Mutating a minibinder against small ribosomal subunit protein uS19c

The target, small ribosomal subunit protein uS19c: MTRSLKKNPFVANHLLRKIEKLNKKAEKEIIVTWSRASTIIPTMIGHTIAIHNGREHLPIYITDRMVGHKLGEFAPTLNFRGHAKNDNKSRR

The starting binder, 86 residues long: SEPERVLREMVEVAERAGASSLLRRFLRMWLRAYRRAGSKKIQIGENIIEQLSILIEYEENESLKRRLRRLLRRFERALERYRRRQ

Co-folded model of the target and the binder:
């Protein structure tokens, strides 16, 4: 028995529906999602998915190398509570 | 900032030269994200470099591709200088 069947990737239903809909069209449109936990699957290749990072949606163009990874891996989250202040040396 | 200025120039070049709508939208959204990233500017910039190195190659206009490749290299160098100051 292959392990891939038991480890079917999680993909949010709304994301799946949007992908299927766009795959039937000639145009590529940016797909907006909050689902950072969704796994990148082959039908997503060639689409641009905008992934929420806590403040805004970041567009990511999906390549074959990204299949199997979660969408959130490509849109770094912003820390709460001022994590940046230890790193922040803004240029003036 | 140096990286932000180069990214803004990429947006302007893509718009003037009539790049694909996908590339133009990508550049505008990532410029906005870069401006707002705070401490995550390095991570955001690295993703921009990876993504643009792919997307530029889908453009049909060879002159535009050469210009954008040059700007992407400038962005990469500017981001590295920014990283060292952190």
């Amino acid at each position: 028995m292959t392990r891939s069947l038991k480890k079917n990737p999680f993909v949010a239903n709304h994301l799946l529906r949007k992908i299927e809909k766009l795959n039937k069209k000639a145009e590529k449109e940016i797909i907006v999602t909050w689902s950072r936990a969704s796994t990148i699957i082959p039908t997503m290749i060639g689409h641009t998915i905008a992934i929420h990072n806590g403040r805004e949606h970041l567009p990511i163009y999906i390549t074959d190398r990204m299949v199997g990874h979660k969408l959130g891996e490509f849109a770094p989250t912003l820390n709460f509570r001022g994590h940046a202040k230890n790193d922040n040396k803004s240029r003036r | 900032s140096e990286p932000e200025r180069v990214l803004r120039e990429m947006v302007e070049v893509a718009e003037r030269a009539g790049a694909s709508s996908l590339l133009r939208r990508f550049l505008r959204m990532w410029l906005r994200a870069y401006r707002r990233a705070g401490s995550k500017k390095i991570q955001i910039g690295e993703n921009i470099i990876e993504q643009l190195s792919i997307l530029i190659e889908y453009e049909e206009n060879e002159s535009l591709k050469r210009r954008l490749r040059r700007l992407l290299r400038r962005f990469e160098r500017a981001l590295e200088r920014y990283r060292r100051r952190q």

The site centred on a target strand bearing Leu58, Pro59, Ile60 and Tyr61, flanked by Thr48 and by loops carrying Ile30, Glu56, Pro76 and Leu78. The binder's second helix lay across target Ile30, Pro59 and Glu56, while its third ran from target Pro76 to Tyr61.

All structures and outcomes here were predicted by computer, and none was tested experimentally. Each design was built on and compared with the baseline, the best design up to that point.

1. Serine 21 to arginine and phenylalanine 26 to isoleucine, put simply, made the binder stick far more tightly in the prediction. Both lay in the second helix. Phe26 had touched only target Pro59, whereas the branched Ile26 also reached Ile30 and Thr48, suggesting a better fit. Binder Met29 gained target Ile30, and binder Ala33 lost target Leu58. Position 21 made no lasting contact either way, but neither mutation was tested alone. Both were carried forward.

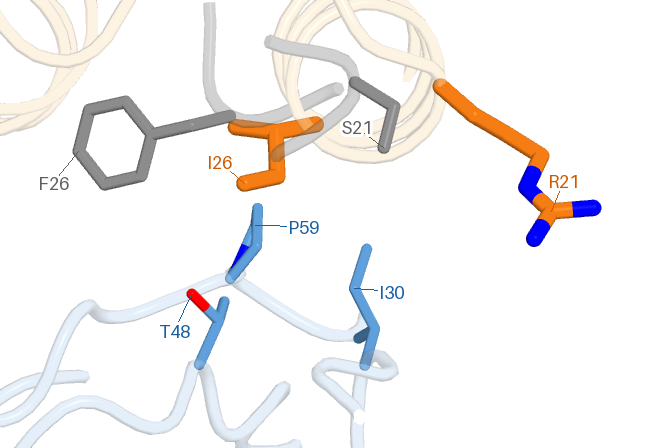
Phenylalanine 26 to isoleucine and serine 21 to arginine, with old side chains gray, new ones orange, and target Ile30, Thr48 and Pro59 blue. Each close-up shows one of several predicted models, with close polar atoms joined by dashes; the discussion ignores those that don't recur across predictions.

2. Relative to the baseline, asparagine 47 to isoleucine strengthened the predicted association. In the third helix, polar Asn47 had only grazed target Leu58 and Pro76. Ile47 settled against that proline, whose nonpolar ring probably suited a hydrocarbon neighbour better than an amide. The mutation joined the baseline.

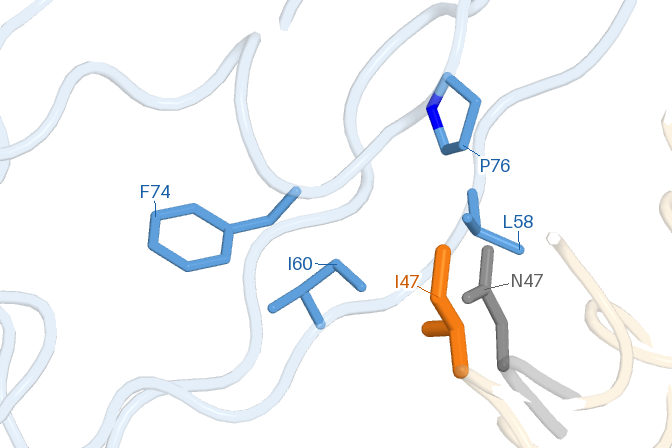
Asparagine 47 to isoleucine, with target Leu58, Ile60, Phe74 and Pro76.

3. All told, the leucine 22 to methionine variant was predicted to bind about as before. The longer side chain kept target Glu29 and Ile30 and added Lys28, while binder Ile26 lost target Ile30. Gain and loss may have cancelled, and leucine stayed.

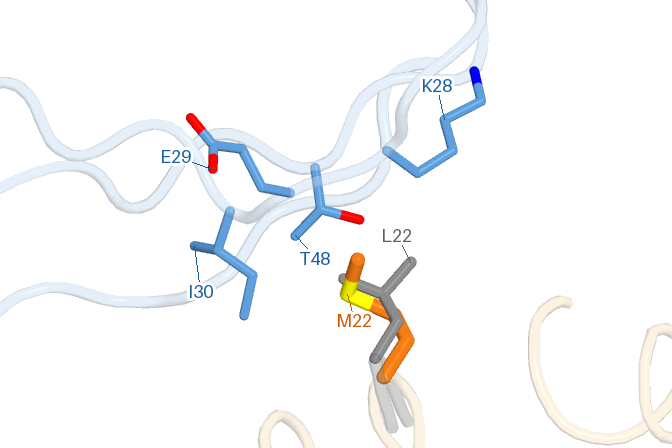
Leucine 22 to methionine, beside target Lys28, Glu29, Ile30 and Thr48.

4. When tyrosine 58 to methionine was introduced, computed binding stayed about the same. Methionine still lay against target Tyr61 but gave up the hydrogen bond to it, suggesting that this bond added little. The baseline was unchanged.

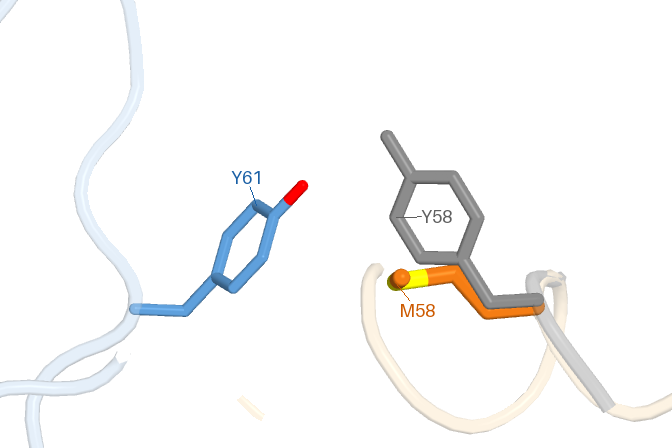
Tyrosine 58 to methionine, with target Tyr61.

5. With tryptophan 30 to valine in place, the modelled binder appeared to match the baseline. Valine still touched target Pro59 but lost the hydrogen bond to its backbone and the contact with Leu58, and binder Gln51 stopped packing against target Tyr61. New contacts, from binder Met29 to target Ala50 and binder Ile44 to target Leu58, may have compensated. Tryptophan was retained.

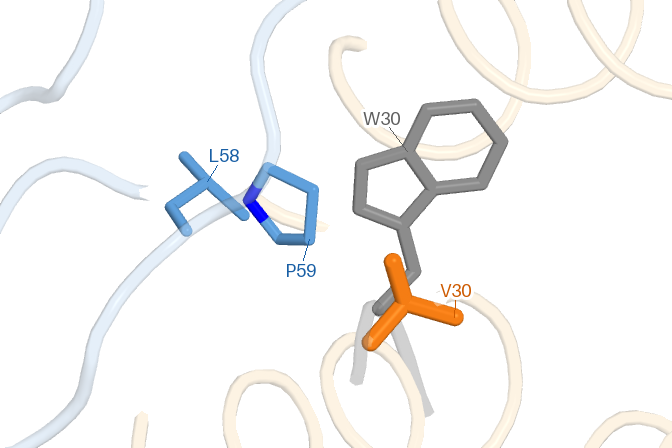
Tryptophan 30 to valine, with target Leu58 and Pro59.

6. With leucine 55 to phenylalanine, the predicted association seemed to hold. The ring kept target Tyr61 and reached Thr48, but binder Leu22, Ile26 and Gln51 lost their packing against target Glu29, Thr48 and Tyr61, respectively. Extra bulk apparently just redistributed contacts, and it was not adopted.

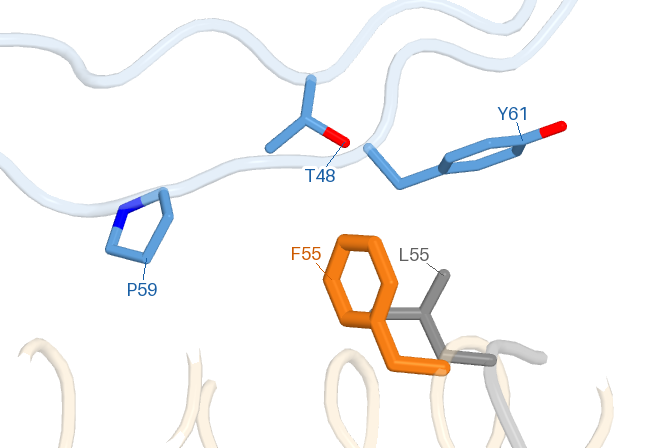
Leucine 55 to phenylalanine, with target Thr48, Pro59 and Tyr61.

7. Isoleucine 26 to leucine and arginine 32 to lysine made the binder stick less tightly in the prediction. Lys32 preserved arginine's packing and salt bridge with target Glu56. Leu26 kept target Ile30 and Pro59 but lost Thr48, and binder Leu22 lost target Glu29. Leucine branches farther from the backbone than isoleucine, and that change of shape was the likelier cause. Neither mutation was kept.

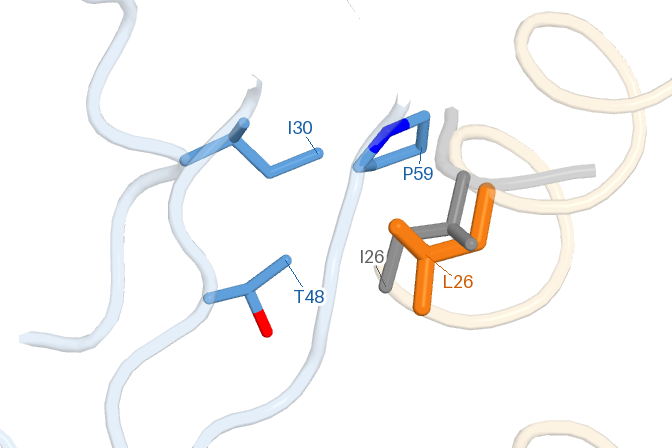
Isoleucine 26 to leucine, with target Ile30, Thr48 and Pro59.

8. Relative to the baseline, tryptophan 30 to phenylalanine with lysine 40 to glutamate hardly altered the computed association. Phe30 covered target Leu58 and Pro59 but lacked tryptophan's hydrogen-bonding nitrogen. In the binder's loop, Glu40 stayed against target Leu78 and traded a hydrogen bond with the Thr77 backbone for one with Asn79. Binder Ile44 gained target Leu58 and Leu78, while binder Gln51 lost its packing against target Tyr61. These exchanges apparently balanced, and the baseline stood.

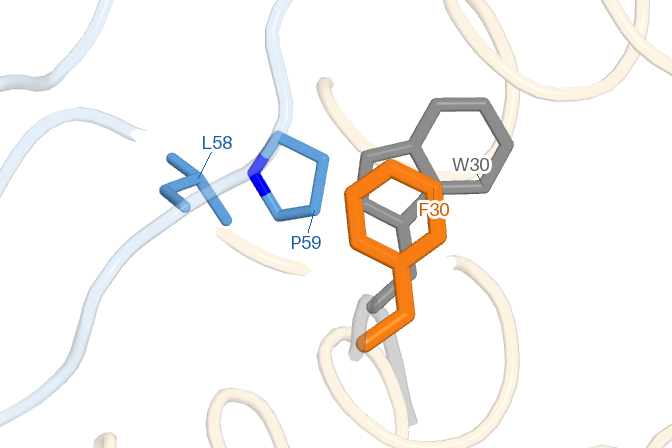
Tryptophan 30 to phenylalanine, with target Leu58 and Pro59.

9. All told, the serine 39 to glycine variant was expected to bind much as the baseline did. Neither residue made a stable target contact from this loop position, and any flexibility that glycine added seemed unimportant. Serine stayed.

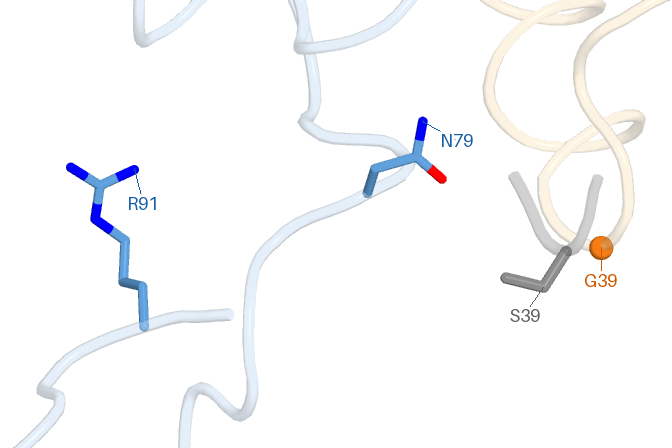
Serine 39 to glycine, with target Asn79 and Arg91.

10. When leucine 22 to histidine was introduced, predicted binding remained about level. Histidine left target Glu29 and Ile30 to rest against Lys28 and hydrogen-bond with Thr48. A polar interaction plausibly replaced the lost packing, and the baseline was unchanged.

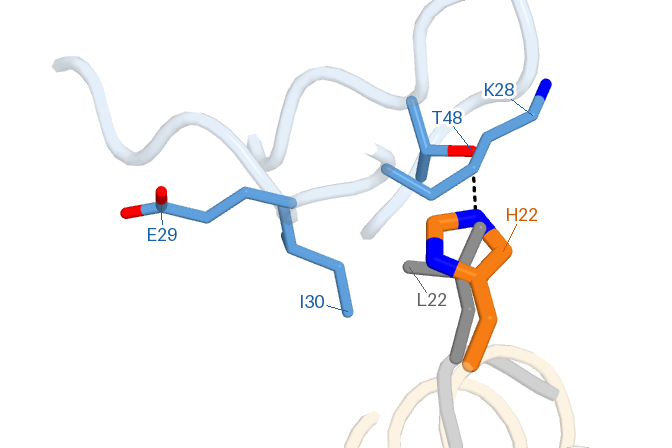
Leucine 22 to histidine, beside target Lys28, Glu29, Ile30 and Thr48.

11. With arginine 25 to tyrosine in place, the modelled binder appeared to underperform the baseline. Tyrosine kept target Ile30 and added Pro59, but neighbouring binder Ile26 lost both target Ile30 and Thr48. Binder Leu22 shifted from target Glu29 to Thr48, and binder Ile47 gained target Phe74. The rigid ring may have crowded Ile26 out of position. Arginine was retained.

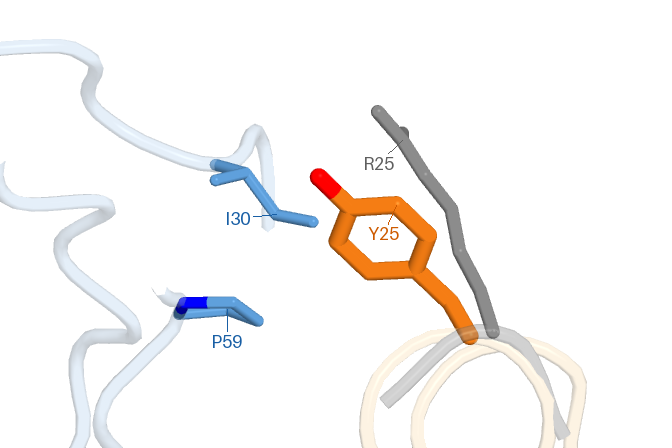
Arginine 25 to tyrosine, with target Ile30 and Pro59 and the old binder laid onto the new pose.

12. With tryptophan 30 to valine and glutamine 43 to phenylalanine, the predicted association seemed to deteriorate sharply. The binder could not be placed reliably, so its new contacts were unknown. Because Val30 alone had been tolerated, suspicion fell on Phe43 or on the combination. An aromatic ring may not have fitted where Gln43 met target Pro76. Both mutations were dropped.

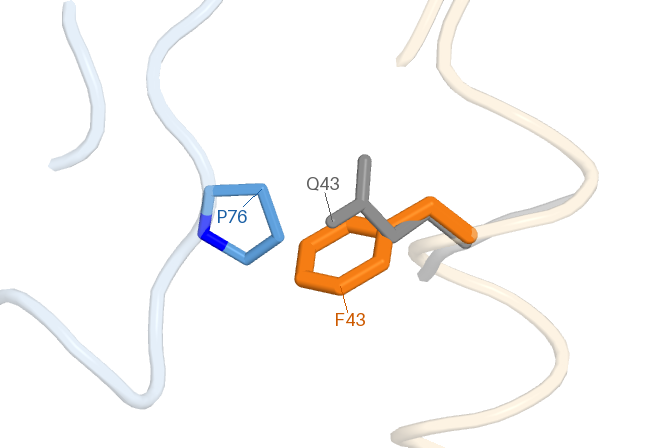
Glutamine 43 to phenylalanine, with target Pro76 and the variant laid onto the earlier design's pose.

13. Put simply, arginine 36 to glutamate left the binder sticking about as tightly in the model. This second-helix position stayed against target Glu56, but its salt bridge moved from that residue to Arg55. Adjacent opposite charges on the target probably let either sign find a partner. The baseline kept arginine.

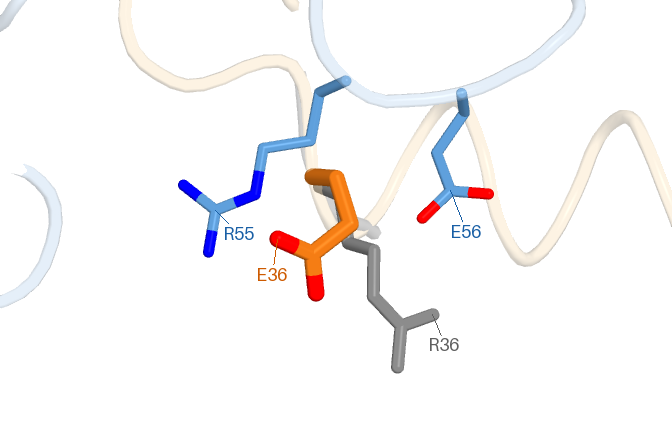
Arginine 36 to glutamate, with target Arg55 and Glu56.

14. Relative to the baseline, isoleucine 26 to leucine with leucine 55 to tryptophan weakened the predicted association. Leu26 lost target Thr48 and only brushed Ile30 and Pro59, while binder Trp55 left target Tyr61 for Thr48. Binder Gln51 also lost its packing against that tyrosine, though binder Ile44 gained target Leu58. As in design 7, Leu26 was a plausible cause, but it was never isolated. Neither mutation was kept.

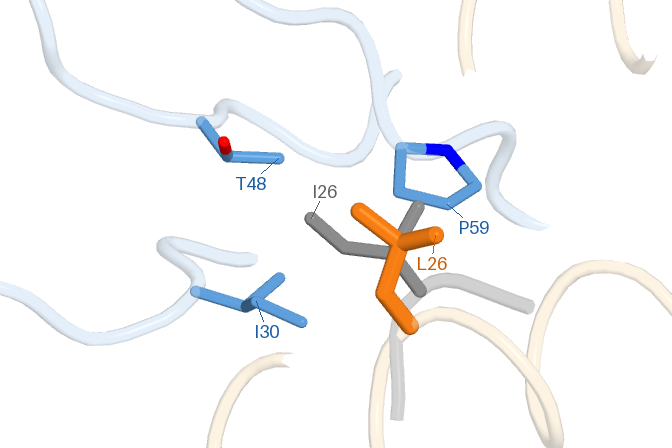
Isoleucine 26 to leucine, beside target Ile30, Thr48 and Pro59.

15. All told, the arginine 25 to glutamate variant bound about as well in the prediction. Both side chains leaned on target Ile30, presumably through their carbon stems, which would explain why reversing the charge mattered little. The baseline stood.

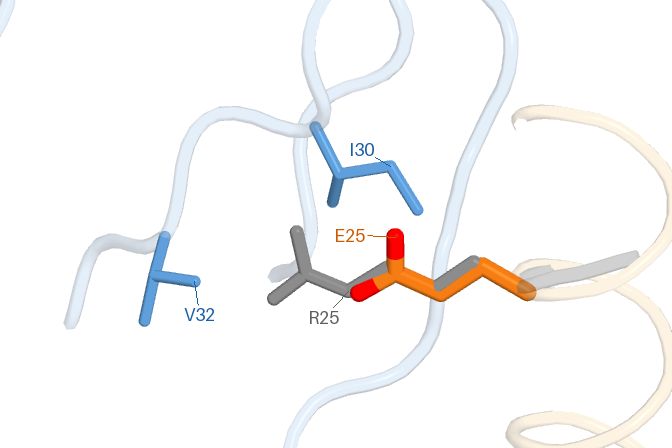
Arginine 25 to glutamate, with target Ile30 and Val32.

16. When arginine 25 to leucine was introduced, computed binding stayed about the same. Leucine kept the contact with target Ile30. Binder Ile26 lost its own contact there but retained target Thr48, suggesting less disturbance than tyrosine had caused. The mutation was not adopted.

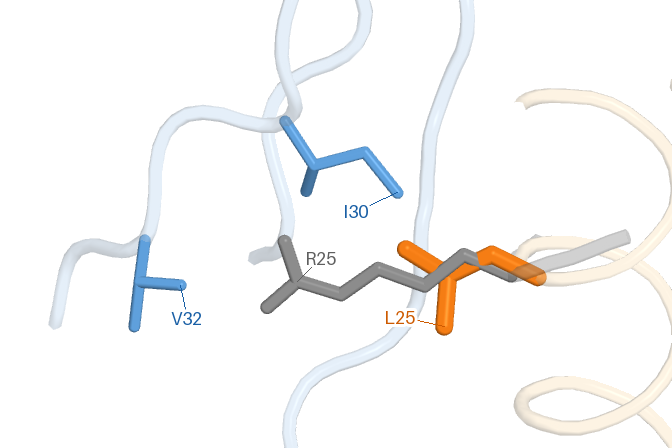
Arginine 25 to leucine, with target Ile30 and Val32.

17. With alanine 37 to isoleucine and glutamate 50 to isoleucine in place, the binder appeared to fall far below the baseline in predicted binding. Ile37, in the second helix, rested against target Leu78, which alanine had scarcely reached. Position 50, in the third, had no lasting target contact in either baseline or variant. These contacts did not explain the loss, and both mutations were dropped.

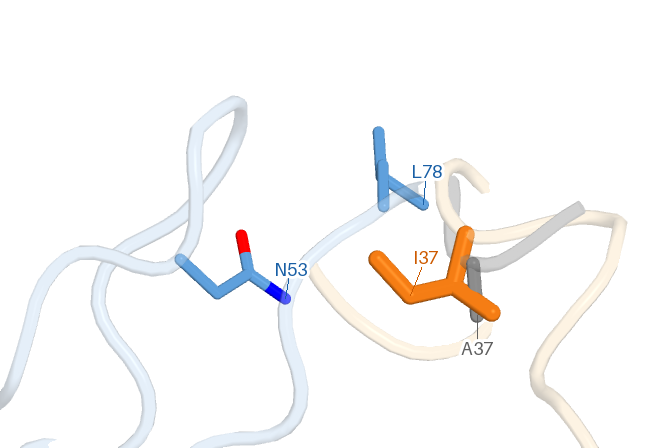
Alanine 37 to isoleucine, with target Asn53 and Leu78.

The best overall was design 2, which combined serine 21 to arginine, phenylalanine 26 to isoleucine and asparagine 47 to isoleucine. It was predicted to bind far better than the start, with a confidently modelled interface.

Its sequence: SEPERVLREMVEVAERAGASRLLRRILRMWLRAYRRAGSKKIQIGEIIIEQLSILIEYEENESLKRRLRRLLRRFERALERYRRRQ

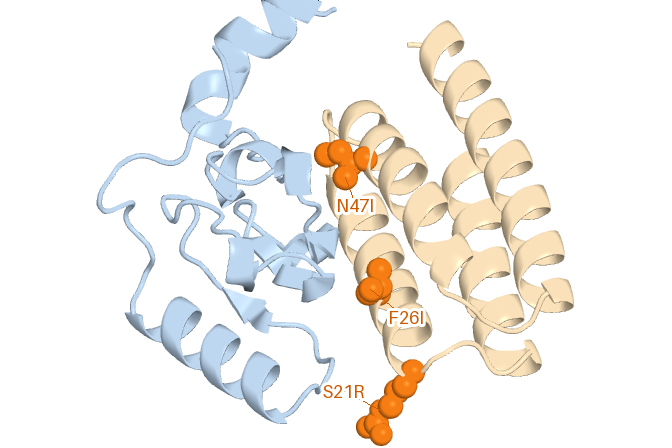
The whole final complex, with the target pale blue, the binder pale orange and side chains that differ from the start as orange spheres.

For this target, the predictions favored compact, branched hydrophobic side chains: binder Ile26 against target Ile30, Thr48 and Pro59, and binder Ile47 against target Pro76. Only the benefit of Ile47 was isolated. Around them, binder Met29 and Trp30 covered the central strand, binder Gln43 met target Pro76, and binder Gln51, Ile54, Leu55 and Tyr58 gathered around target Tyr61. Binder positions 32 and 36 supplied salt bridges, with either charge accepted at 36.

Binder positions 22, 30, 39, 55 and 58 tolerated the single mutations tried, without predicted gain, and position 25 accepted charged or aliphatic side chains. The predictions disfavored tyrosine at 25 and, on evidence from paired mutations only, leucine at 26, phenylalanine at 43, and isoleucines at 37 and 50 together.